Engineer: Which surface of the target does the binder cover?

Analyst: The target is an M67 family metallopeptidase from Acidimicrobiales. The binder, a 65-residue minibinder, covers a hydrophobic patch formed by helices and loops, with charged side chains and some strand residues along its rim. All the structures and outcomes here are computed, and none is measured.

Engineer: The target sequence is: MLHLDPAARDLLVAHALGGYPDEACGLLGGRVLEGLDPDGLPRATVEAFVPTRNHDASSRTYTIGPEGFLAADRQLDPLGLDQVGVAHSHTHSEAWPSETDVDKADNPLLEGWHYVIVSLRDPSPVLRSFLLAGRRVREEEVVLGRSGA

The starting binder is: RLAELMEEVLDGNPDKETIEEIIKELRKRKSIPFKRLKELLKEALRNNASKEEIVDIIKEFFSIF

The two are predicted to dock like this:
Amino acid sequence: MLHLDPAARDLLVAHALGGYPDEACGLLGGRVLEGLDPDGLPRATVEAFVPTRNHDASSRTYTIGPEGFLAADRQLDPLGLDQVGVAHSHTHSEAWPSETDVDKADNPLLEGWHYVIVSLRDPSPVLRSFLLAGRRVREEEVVLGRSGA
Amino acid sequence: RLAELMEEVLDGNPDKETIEEIIKELRKRKSIPFKRLKELLKEALRNNASKEEIVDIIKEFFSIF
Repeated sequence: MLHLDPAARDLLVAHALGGYPDEACGLLGGRVLEGLDPDGLPRATVEAFVPTRNHDASSRTYTIGPEGFLAADRQLDPLGLDQVGVAHSHTHSEAWPSETDVDKADNPLLEGWHYVIVSLRDPSPVLRSFLLAGRRVREEEVVLGRSGA
Repeated sequence: RLAELMEEVLDGNPDKETIEEIIKELRKRKSIPFKRLKELLKEALRNNASKEEIVDIIKEFFSIF
């Protein structure tokens, strides 16, 4: 279950639109929450989105690279936020992980990371979130939450 | 601080002190990628890994993204 701050969602969607027709990508800043959701999936907040350059410059693949990863740490660490996942856009397909997305996530270092996909195929952007550990696609609930401001 | 230390490693020739500072900074992180990297670096130091081996570990970590 992913508790997505509306400001982070809006920035992610804007970044995705700005990258069209290439895939856009970035890192999700938030907090790991204790326990599991009703479906037995990990829980996290997303309180920030850090836009990164897609070093592939491609409508089909993305690479963040060390520059983007380190820039995200510089932004998130002073806020007390951790990197809880990654987001990218699909410019011509649905918000569902491709074989390439699953292959990229198939790494023990990334176990428990949240994968947000924004599809720009349809007139209105569609955002869905997944856990991809063990090459299994498990969609998680996204709850749009307001911080108690 | 972590980002600066990692850039030093990627640019050249890290000494043991730099790697120990990276491990110290990684202890502050709760996300799985950072926890796993910390474990790999601690293991490499225990095994007297060369500077080249340590740089390769860090490069491989970044290649995942």

What does the binder mutation K30R do?

Analyst: It is predicted to bind about as well as the start, which remains the working design. This loop position hydrogen-bonds to target Asp82 through its backbone, something either residue can do.

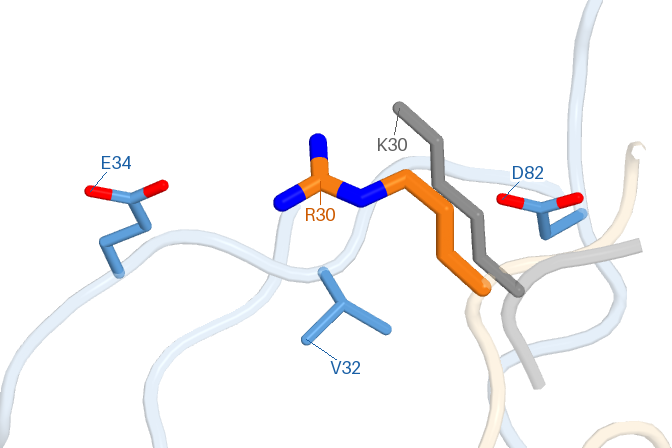
K30R near target Val32, Glu34 and Asp82, with the old side chain gray, the new one orange and target residues blue. Here and below, any dashes link polar atoms that lie close in one sampled model; only those that persist from model to model count as bonds in the text.

Engineer: And R29E, next door?

Analyst: That design is predicted to bind worse and is dropped. Binder Arg29 forms salt bridges with target Asp73 and Asp77. With glutamate there, the binder has no reliable placement, plausibly because an acid replaces the positive partner of those aspartates.

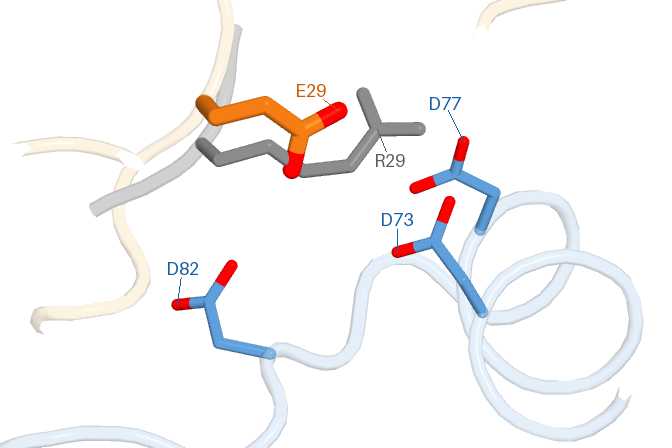
R29E with target Asp73, Asp77 and Asp82.

Engineer: What about R29Q together with F61W?

Analyst: The pair is predicted to bind worse, so neither stays. Glutamine cannot form Arg29's salt bridges, and tryptophan adds bulk where binder Phe61, in helix 4, rests against target Phe69. The binding pose becomes uncertain, and either mutation could be responsible.

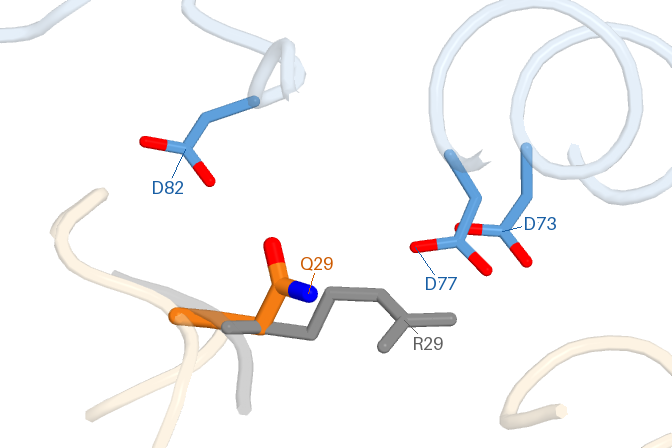
R29Q with target Asp73, Asp77 and Asp82.

Engineer: How does F62L fare?

Analyst: It is predicted to bind better and becomes the working design. In helix 4, leucine meets the same target residues as phenylalanine did: Pro66, Phe69 and Leu70. Elsewhere, binder Pro33 now reaches target Leu110, and the backbone of binder Arg1 hydrogen-bonds to target Asp77. The smaller hydrophobic side chain may let the binder settle more snugly.

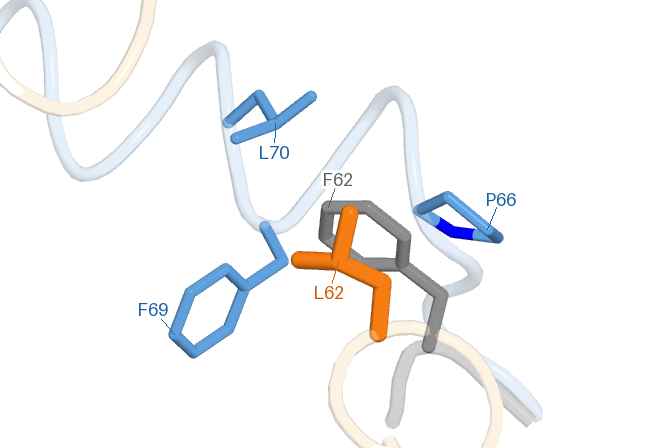
F62L with target Pro66, Phe69 and Leu70.

Engineer: What does K30R do on that background?

Analyst: Predicted binding is about the same, so Lys30 stays. Both side chains lie against target Val32, and the backbone bond to Asp82 persists.

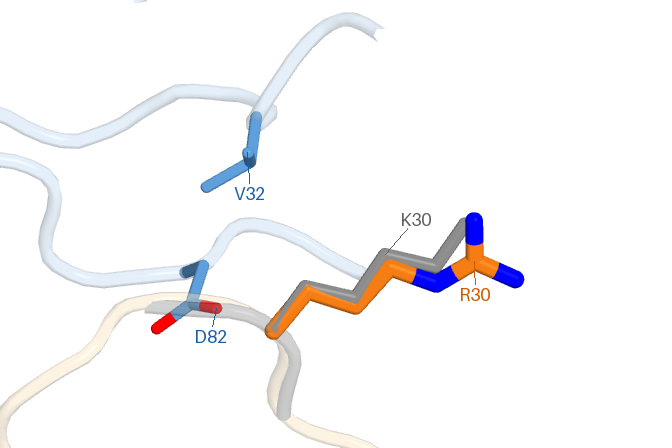
K30R with target Val32 and Asp82.

Engineer: And S50T?

Analyst: It leaves predicted binding essentially unchanged and is not kept. Neither serine nor threonine in this binder loop makes lasting contact with the target.

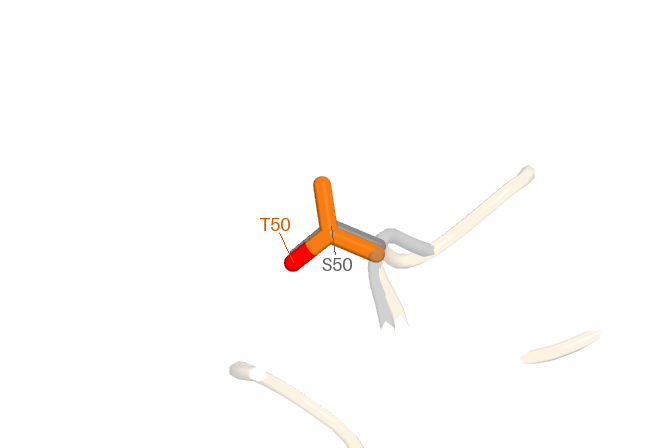
S50T, with no target residue close enough to draw.

Engineer: What happens with A3T and L62H together?

Analyst: This design is predicted to bind far worse and is discarded. Binder Ala3, in helix 1, sits against target Leu70 and Arg74, while Leu62 covers Pro66, Phe69 and Leu70. After the mutations, no dependable pose emerges. Threonine could crowd the first site, and polar histidine could suit the second poorly, but their effects cannot be separated.

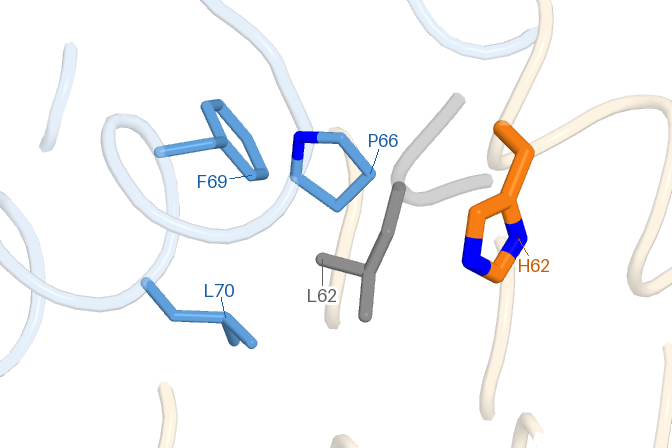
L62H with target Pro66, Phe69 and Leu70.

Engineer: How about S31N?

Analyst: The binder is predicted to bind worse, so serine stays. In this loop, Ser31 hydrogen-bonds to target Asp82 and to the backbone of Gln83. Asparagine keeps those bonds and presses against both residues. However, binder Phe34 loses touch with Gln83, and backbone bonds disappear between binder Arg1 and target Asp77 and between binder Phe65 and target Gly65. The extra bulk may nudge the binder out of place.

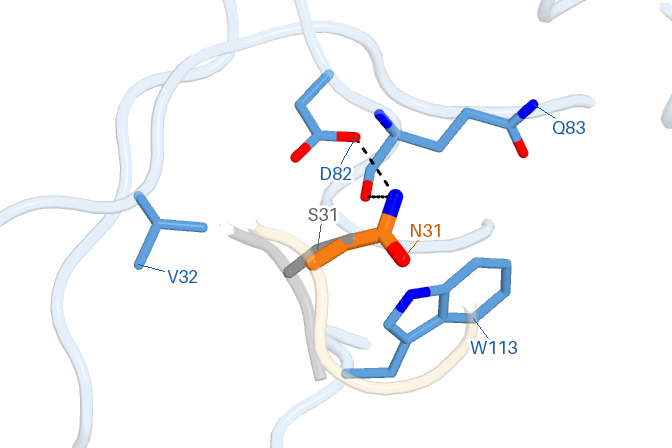
S31N with target Val32, Asp82, Gln83 and Trp113.

Engineer: And A3F by itself?

Analyst: It is predicted to bind far worse and is set aside. Alanine fits against target Leu70 and Arg74, whereas phenylalanine leaves the binder without a trustworthy placement. I infer that there is too little room for a ring between the two helices.

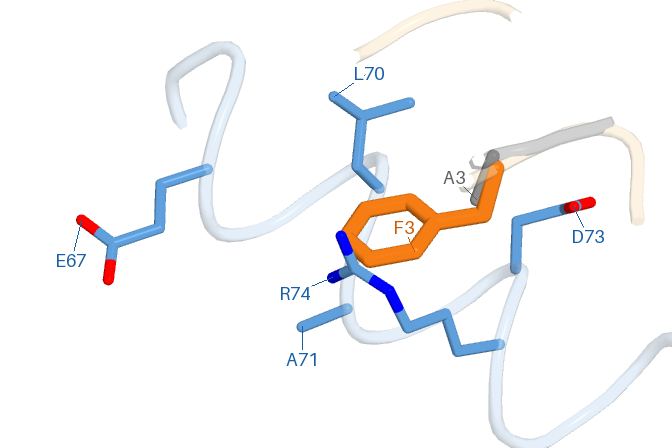
A3F, laid onto the earlier design's pose, with target Glu67, Leu70, Ala71, Asp73 and Arg74.

Engineer: What comes of E7Q with I32P?

Analyst: Together they are predicted to bind better, and both enter the working design. In helix 1, binder Glu7 had a salt bridge with target Arg74, while glutamine only grazes Arg74 and Leu70. At the start of helix 3, isoleucine touched target Glu111, and proline touches Gly112 too. Proline often suits a helix's first turn and may steady this one, though neither mutation can be credited alone.

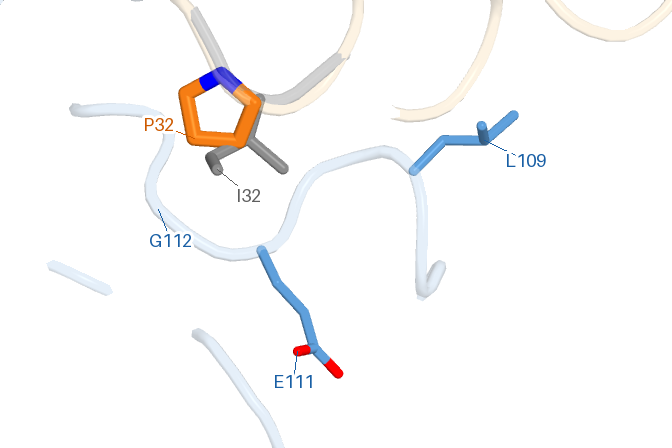
I32P with target Leu109, Glu111 and Gly112.

Engineer: And D15S with S63D?

Analyst: The design is predicted to bind much as before, and neither is kept. Binder loop position 15 has no persistent target contact either way. In helix 4, Ser63 has none either, and aspartate merely brushes target Pro66.

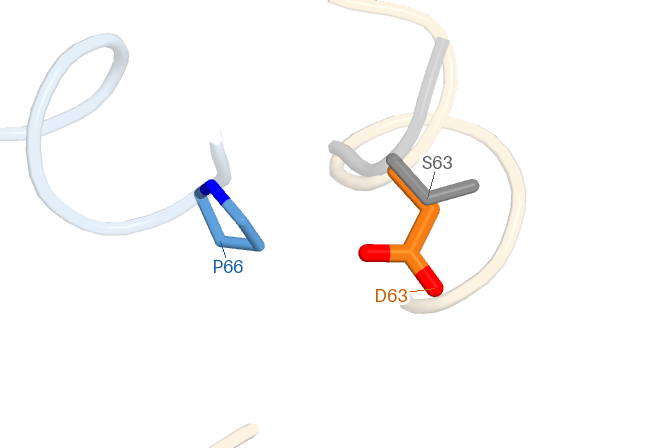
S63D with target Pro66.

Engineer: What does N48G do?

Analyst: Predicted binding holds about level, so Asn48 remains. This binder loop position stays off the interface with either residue. Binder Arg36 gains contact with target Glu111, to no evident benefit.

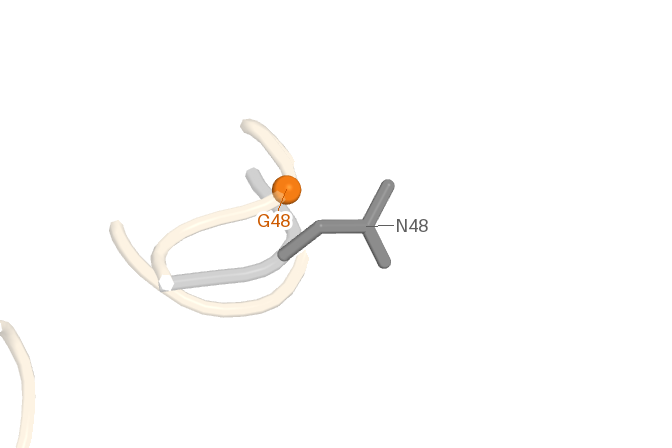
N48G, with no target residue near enough to show.

Engineer: How does R1D turn out?

Analyst: It is predicted to bind better and joins the working design. The backbone of binder Arg1 hydrogen-bonded to target Asp77. Aspartate loses that bond and puts a negative charge near Asp77, and binder Phe65 loses its backbone bond to target Lys104. These contacts do not explain the gain. An acid can stabilize the beginning of a helix, but that is conjecture here.

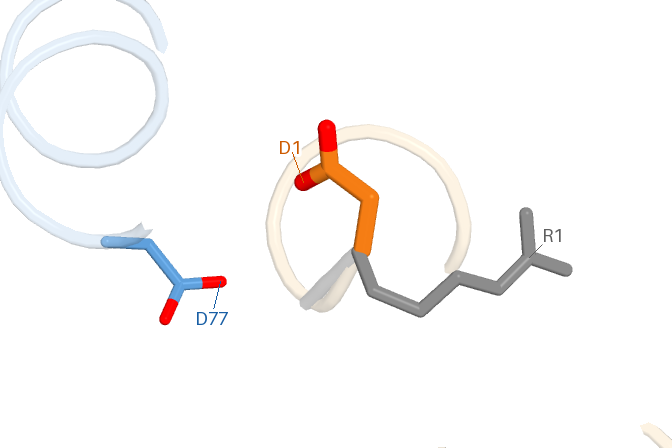
R1D with target Asp77.

Engineer: What about R36S?

Analyst: It is predicted to bind about equally well, and Arg36 stays. From helix 3, the arginine hydrogen-bonds to the backbones of target Pro108 and Glu111 and leans on Leu109 and Glu111. Serine touches Leu109 and bonds to its backbone instead, while binder Pro32 gains contact with target Trp113. The long side chain appears replaceable.

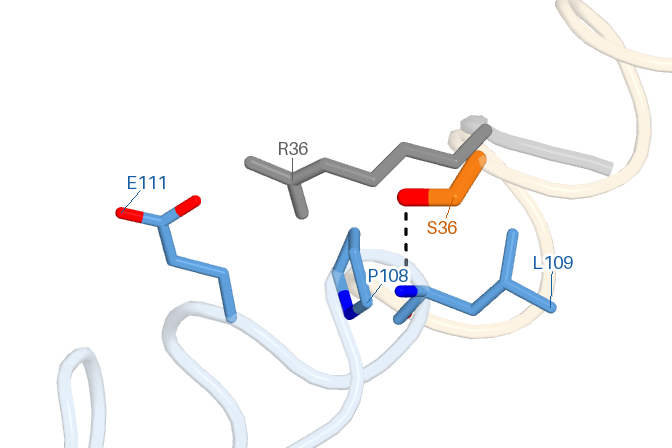
R36S with target Pro108, Leu109 and Glu111.

Engineer: And Q7H combined with L62F?

Analyst: That combination is predicted to bind worse and is not carried forward. Histidine rests on target Leu70, which glutamine only skimmed, and phenylalanine meets Pro66, Phe69 and Leu70 just as leucine did. Binder Asp1 even gains a salt bridge with target Arg74. The result agrees with the earlier preference for leucine at 62, although histidine may contribute.

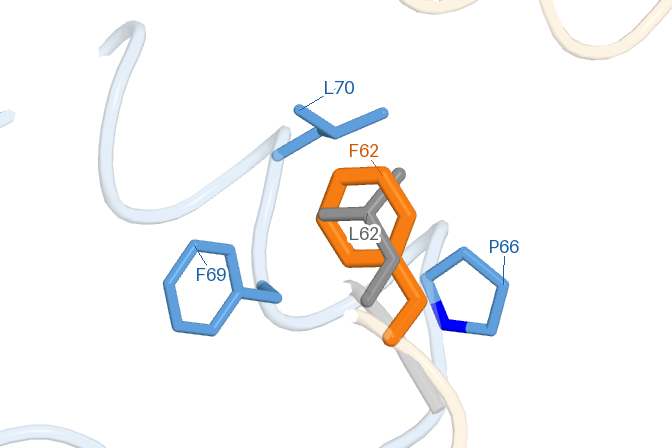
L62F with target Pro66, Phe69 and Leu70.

Engineer: What does S31H do?

Analyst: This design is predicted to bind worse, so Ser31 remains. Histidine lies against target Val32 and Asp82 but loses serine's hydrogen bonds to Asp82 and Gln83. Since asparagine kept those bonds and also fell short, small size probably matters here alongside hydrogen bonding.

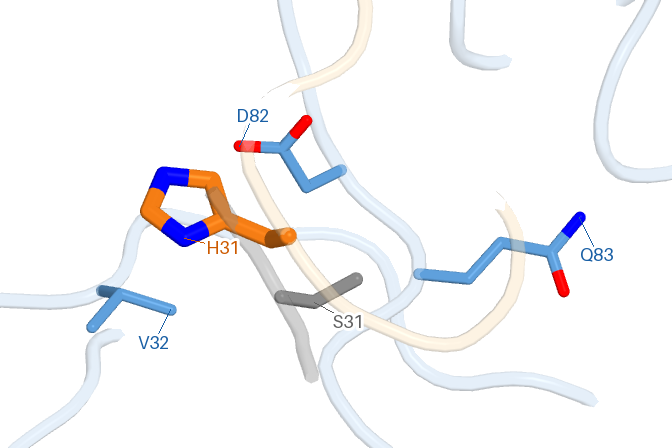
S31H with target Val32, Asp82 and Gln83.

Engineer: How does K30R fare in the current working design?

Analyst: Again there is no appreciable change in predicted binding, and lysine stays. Arginine reproduces its contact with target Val32 and its backbone bond to Asp82.

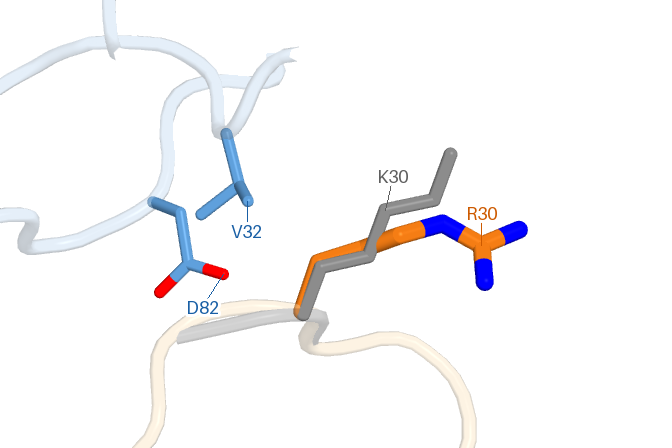
K30R beside target Val32 and Asp82.

Engineer: And K30R paired with S63D?

Analyst: The pair is predicted to bind about the same and is left out. Binder position 30 keeps its contacts with target Val32 and Asp82, and Asp63 adds only a glancing touch on target Pro66.

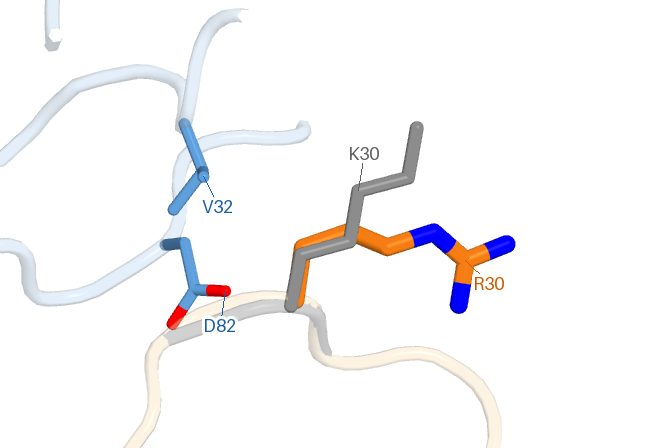
K30R, from the paired design, with target Val32 and Asp82.

Engineer: What about F34Y?

Analyst: It is predicted to bind comparably, so phenylalanine stays. In helix 3, binder Phe34 nestles against target Phe69 and Gln83. Tyrosine keeps those contacts, reaches Asp82 and hydrogen-bonds to Asp73 and Gln83. The new bonds may only repay the cost of taking its hydroxyl out of water.

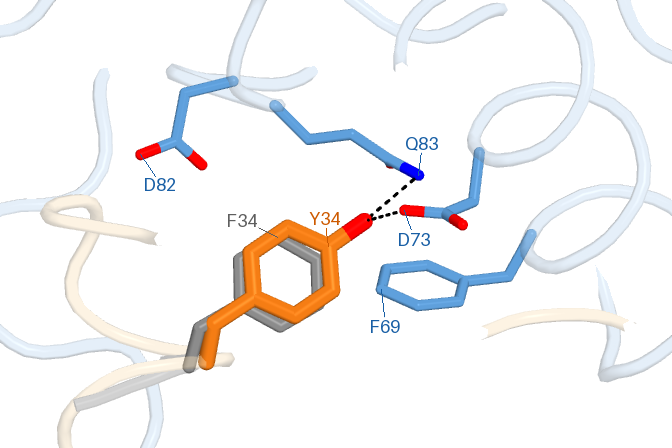
F34Y with target Phe69, Asp73, Asp82 and Gln83.

Engineer: Which design is best overall?

Analyst: The one carrying R1D, E7Q, I32P and F62L. It is predicted to bind far better than the start, and its modelled interface is confident.

Its sequence is: DLAELMQEVLDGNPDKETIEEIIKELRKRKSPPFKRLKELLKEALRNNASKEEIVDIIKEFLSIF

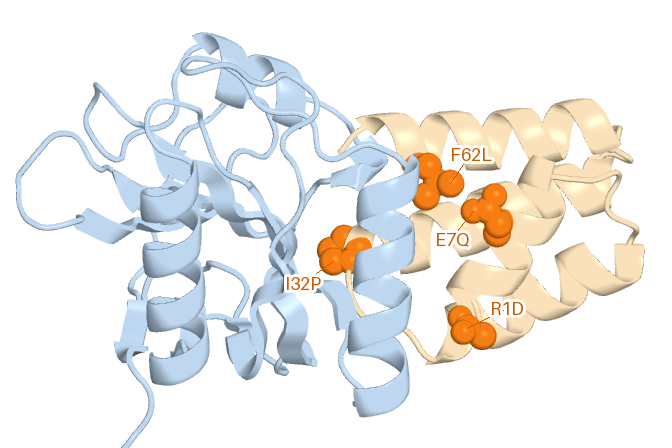
The whole final complex, with the target pale blue, the binder pale orange and side chains that differ from the start as orange spheres.

Engineer: So what does this target want from a binder?

Analyst: The predictions favor hydrophobic cover for target Pro66, Phe69, Leu70, Leu109, Leu110 and Trp113. Binder Met6, Pro33, Phe34, Phe61, Leu62, Ile64 and Phe65 supply it, with leucine preferred to phenylalanine at 62. At the rim, they favor binder Arg29 facing target Asp73 and Asp77, a small hydrogen-bonding Ser31 beside target Asp82 and Gln83, and a compact Ala3 against target Leu70 and Arg74. Binder Asp1 is favored for unclear reasons, and Gln7 and Pro32 are favored as a pair.

Binder positions 30, 34 and 36 tolerate the substitutions tried, and changes at 15, 48, 50 and 63 make little difference. The predictions argue against an acid at 29, bulk at 3 or 31 and, less certainly, a polar residue at 62. They also suggest that an added hydrogen bond or salt bridge need not help, and that a close fit matters more.